A binder for this site on deoxyribose-phosphate aldolase from Cytophagales faces a mixed chemical problem. Charged side chains, exposed backbone and small nonpolar patches lie close together, and any polar group that gives up its water needs a new partner.

Target sequence: MKNIARYIEQTVLKPQTTDADIENLVKEAKKYGFVGICVPPFWVKKAKRELGDSPVQLVTVVGFPLGYNMTETKVFETEQAIKNGADEIDVVWSTTAFKAGMNWPKIELAQMAKLCHDQERILKVIIETAYLNEAEIVKACQICADAGVDYVKTSTGFAPEGAQVKHIKLMRNTLPSSVGIKASGGIKTYEQAKKMIEAGADRIGTSSGALIVEASGEV

Starting nanobody (VHH): QVQLQESGGGLVQAGGSLRLSCTTSGFTYAILGLSWFRQAPGEEREFVGAINRLDGTTYYADSVKGRFTISRDNAKNTFYLQMNSLKTEDTAVYYCAAGATMRPKSRYYKYWGQGTQVTVSS

Residues are numbered sequentially along each chain, not by an antibody convention. All structures and effects on binding are computed predictions, presumably reasonable but not measured.

When T101H and R107L are introduced into the starting design, predicted binding declines sharply. Binder R107, in CDR3, originally forms a salt bridge with target D150, hydrogen-bonds to H117 and packs against E120 and I122. Leucine cannot supply that polar chemistry, but the variant has no reliable pose, and the histidine may share the blame.

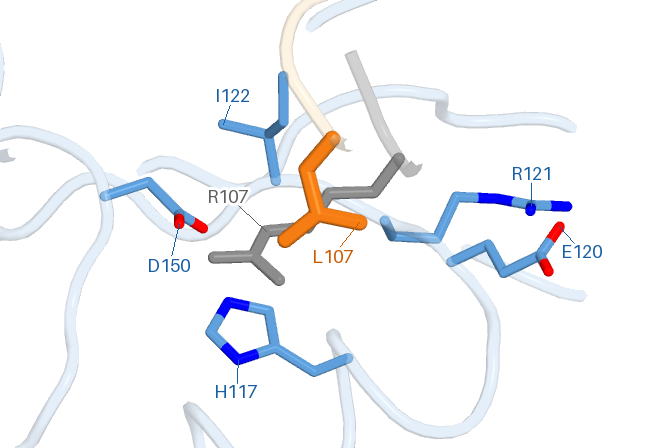
R107L beside target H117, E120, I122 and D150, with the old side chain gray, the new one orange and target residues blue. These views use one predicted model apiece and draw its polar contacts as dashes; the text counts only contacts that most of the models share.

In a word, the prediction for L32V with T101D is better. The binder's threonine only grazes target Y151 and R203, whereas aspartate hydrogen-bonds to Y151. In CDR1, valine rests against target R6 as leucine did. The new bond is a plausible cause, though neither substitution is tested alone. Both are carried forward.

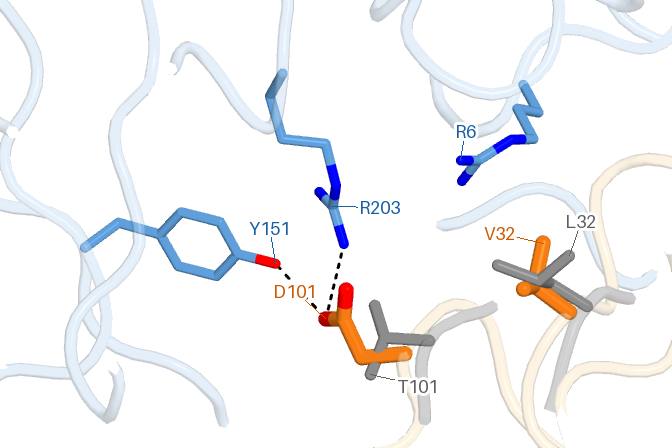
T101D and L32V with target R6, Y151 and R203.

In the model, R107K with Y108E leaves the binder far worse than the best design so far, with no dependable placement. Binder Y108 ordinarily lies against target I122 and hydrogen-bonds to D150. Glutamate would bring a like charge toward that aspartate, while lysine keeps the charge of R107 but lacks its broad, flat array of hydrogen-bond donors.

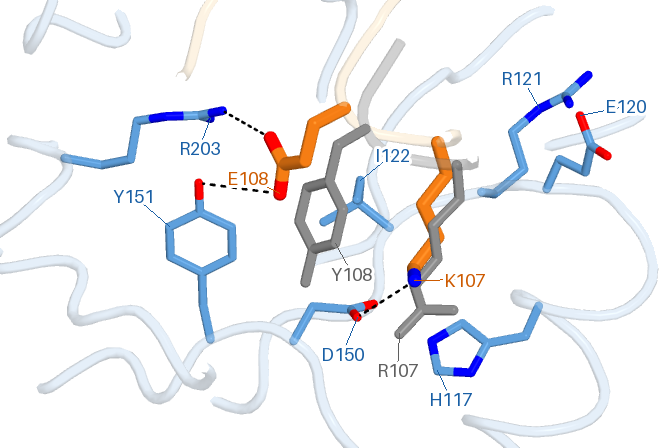
R107K and Y108E near target H117, E120, I122 and D150.

Given S106T and R107Y, the binder is expected to bind less readily. Tyrosine hydrogen-bonds to target H117 and D150 but cannot form the salt bridge, and binder position 106 loses its hydrogen bond to target E120. Either loss could matter on this acidic patch.

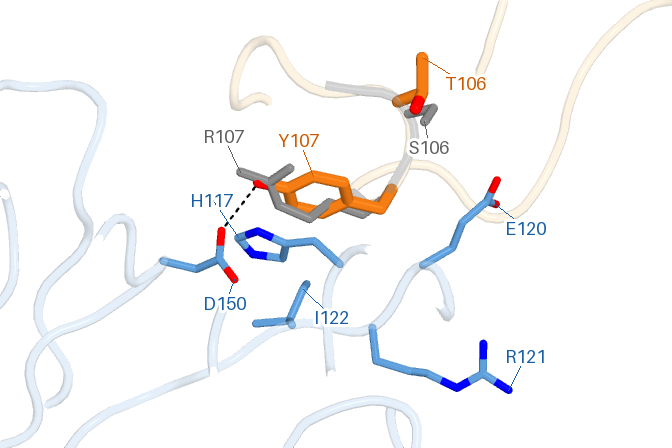
R107Y and S106T with target H117, E120 and D150.

When I31V and K110L enter the best design so far, predicted binding falls steeply. Binder I31 normally touches target P55, while K110 pairs with target D87 and hydrogen-bonds to the backbone of V56. No trustworthy pose remains, but losing the ammonium group seems more serious than trimming one carbon from isoleucine.

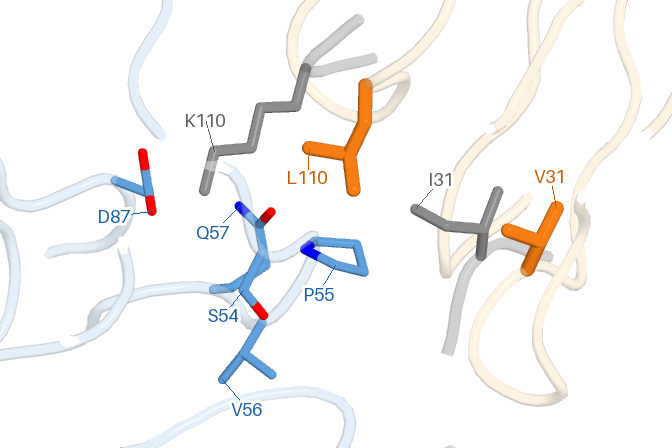
K110L and I31V near target P55, V56 and D87.

The computed verdict on Y29L with R103S is worse. Serine forfeits the salt bridge from binder R103 to target D202 and finds no lasting contact. In CDR1, leucine only brushes target N3 and R6, where tyrosine packed against N3. This trial alone cannot separate the two losses.

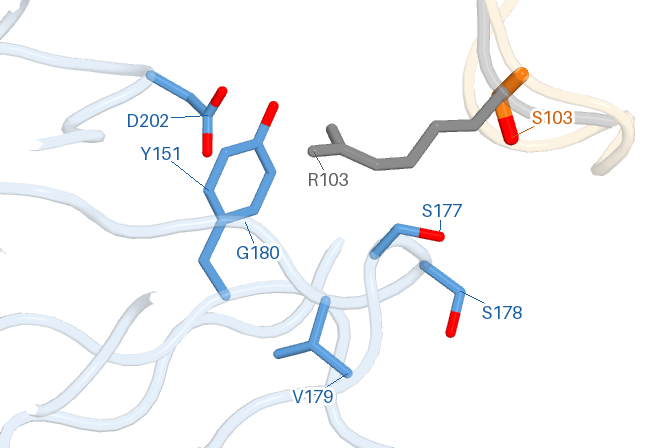
R103S with target S177, S178 and D202.

As modelled, Y29N with R103E makes the binder much worse at binding. The same positions now lose their ring and positive charge, and glutamate would face target D202. Repulsion could explain the larger penalty, although there is no credible pose to confirm it.

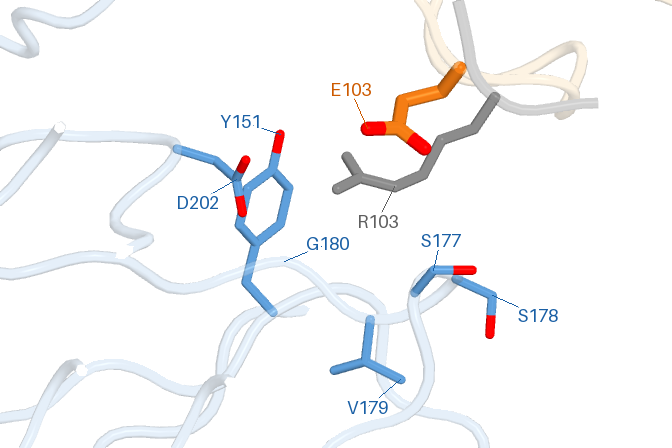
R103E with target S177, S178 and D202.

Carrying D101Y and R107Y, the binder is predicted to bind far less readily, and its placement becomes uncertain. It gives up both the aspartate that bonds to target Y151 and the salt bridge to D150. Since R107Y retained a pose when paired with S106T, a bulky ring at binder position 101 probably adds to the harm.

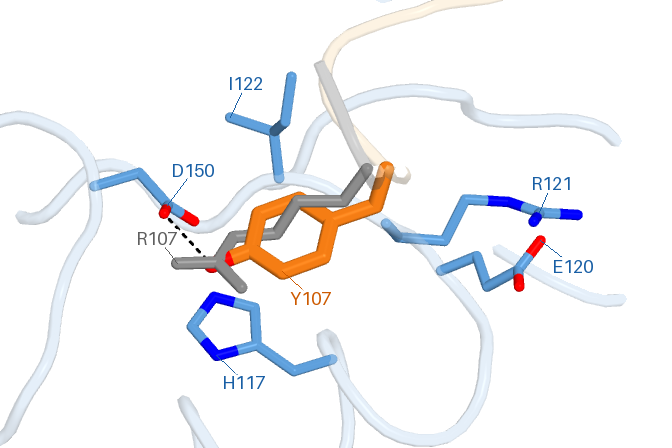
R107Y beside target H117, E120, I122 and D150.

When R53V and R107S are introduced, modelled binding drops sharply and no clear complex emerges. Binder R53, in CDR2, has no persistent target contact, so suspicion falls on position 107, where serine is too short to span target H117 and D150. An indirect effect of R53V remains possible.

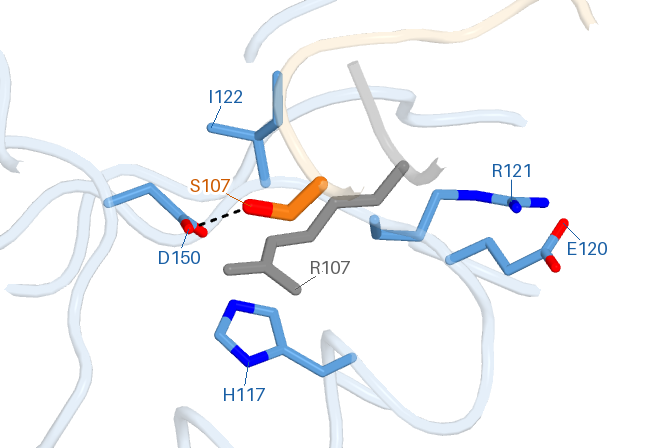
R107S beside target H117, E120, I122 and D150.

Summed up briefly, the prediction for T28A with Y108R is far worse. Binder T28 had packed against target P55, and Y108 against I122 and D150. Arginine might seem a natural partner for that aspartate, yet the variant cannot be placed reliably. The site may prefer tyrosine's ring and hydroxyl, though lost packing at position 28 could contribute.

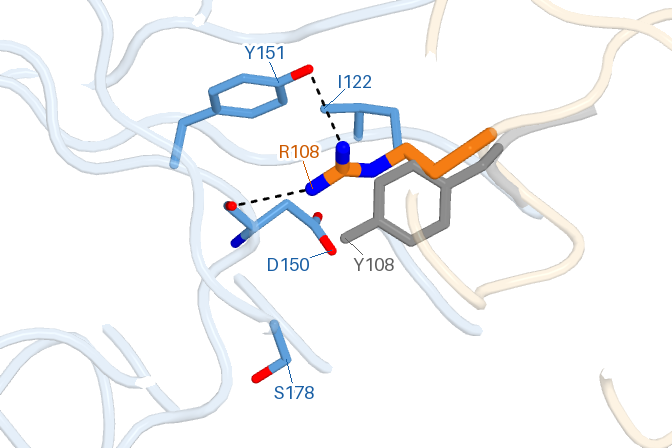
Y108R near target I122, D150, Y151 and S178.

In the model, A100E with Y111F leaves binding about the same. Glutamate, replacing an alanine with only glancing contacts, packs against target V35 and forms a salt bridge with R203, but also approaches the like-charged E88. Phenylalanine keeps contact with target P55 while losing the hydrogen bond to the S54 backbone. The bonds from binder D101 to target Y151 and binder R103 to target D202 also disappear as other contacts form. Gains and losses seem to cancel, and neither substitution is kept.

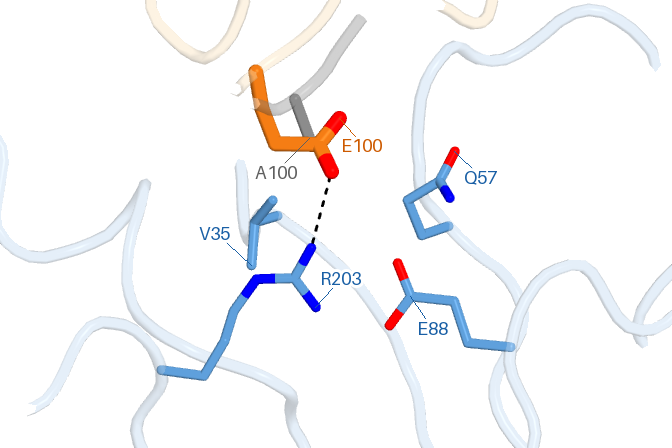
A100E among target V35, Q57, E88 and R203.

With R103S and K110R, the binder is expected to bind much less readily and has no convincing pose. R103S again removes the partner of target D202, but the result is worse than alongside Y29L. Perhaps arginine, despite its charge, fits poorly where lysine reaches target D87 and the V56 backbone.

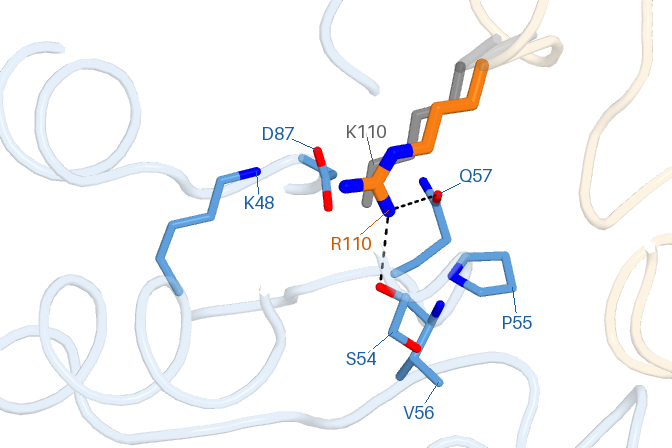
K110R near target K48, V56, Q57 and D87.

When Y29L and S106T are introduced, predicted binding improves, and both are carried forward. Threonine preserves serine's hydrogen bond to target E120. Leucine only skims target N3 and R6, while binder L54 regains a contact with N3 that the starting design had. These contacts do not clearly explain the gain. The result does suggest that R107Y and R103S, the earlier companions of these substitutions, caused the declines in those trials.

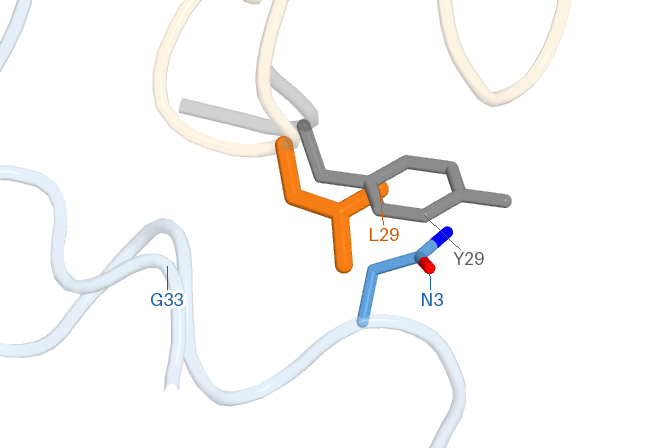
Y29L with target N3 and G33.

The computed verdict on R103W with R107T is far worse than the best design so far. The pair removes the binder's salt bridges to target D202 and D150, and no dependable pose survives. Neutral side chains, large or small, presumably answer these carboxylates poorly.

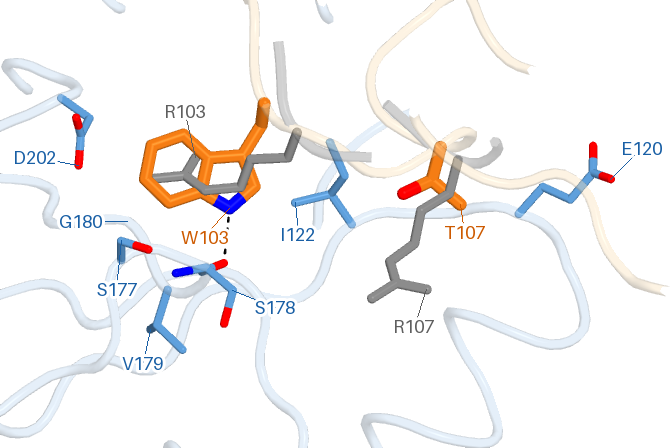
R103W and R107T near target E120, I122, S178 and D202.

As modelled, V32L with L54F leaves the binder far better at binding, and both are kept. In CDR2, phenylalanine lies against target N3 and R6, where leucine reached only N3. The restored binder L32 has less contact with target R6 than valine did, while binder L29, A30 and A100 gain packing against target G33, P55 and Q57, respectively. An aromatic face suits flat amide and guanidinium groups, so F54 may drive the gain, although it is not tested alone.

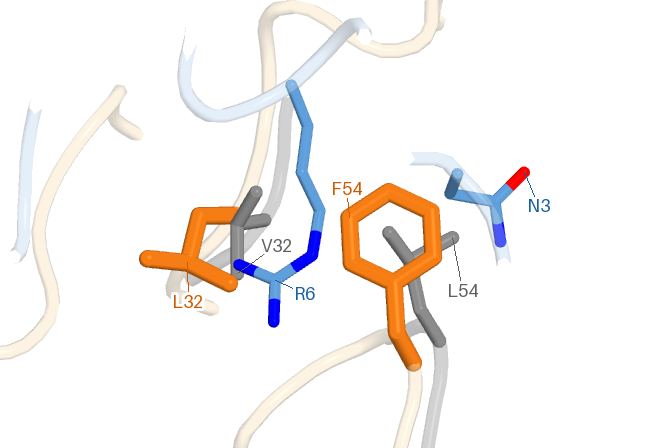
L54F and V32L with target N3 and R6.

Given A30Y and K110F, the binder is predicted to bind far less readily. Binder A30 sits against target V35 and P55, where tyrosine may not fit, and phenylalanine cannot reproduce lysine's bonds to target Q57 and D87. Without a reliable pose, both explanations remain inferences.

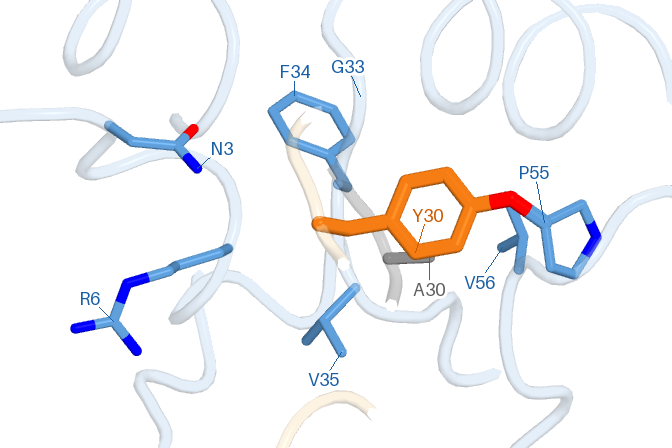
A30Y near target G33, F34, V35 and P55.

The best design overall carries Y29L, L54F, T101D and S106T. It is predicted to bind far better than the start, with a confidently modelled interface.

Final sequence: QVQLQESGGGLVQAGGSLRLSCTTSGFTLAILGLSWFRQAPGEEREFVGAINRFDGTTYYADSVKGRFTISRDNAKNTFYLQMNSLKTEDTAVYYCAAGADMRPKTRYYKYWGQGTQVTVSS

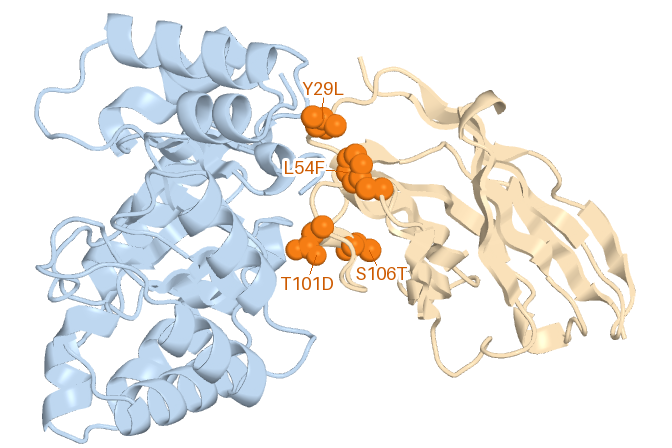
The whole final complex, with the target pale blue, the binder pale orange and side chains that differ from the start as orange spheres.

The predictions favor a binder whose CDR3 meets the target's carboxylates with the right shape as well as charge. That means arginine at 107 for target D150 and H117, tyrosine at 108 for D150 and I122, and lysine at 110 for D87. Arginine is also preferred at 103, near target D202, although in the final complex it bonds to the S178 backbone. Aspartate at 101 and a small hydroxyl side chain at 106 add hydrogen bonds to target Y151 and E120.

Elsewhere the predictions favor close packing: compact CDR1 residues at 28, 30 and 31 and a ring at 111 around target P55, leucine at 29 against G33, and phenylalanine at 54 over N3 and R6. With the caution that every substitution was tried in a pair, they argue against replacing binder R107 or K110 even with another cation, against acids at 103 or 108, and against bulky rings at 30 or 101.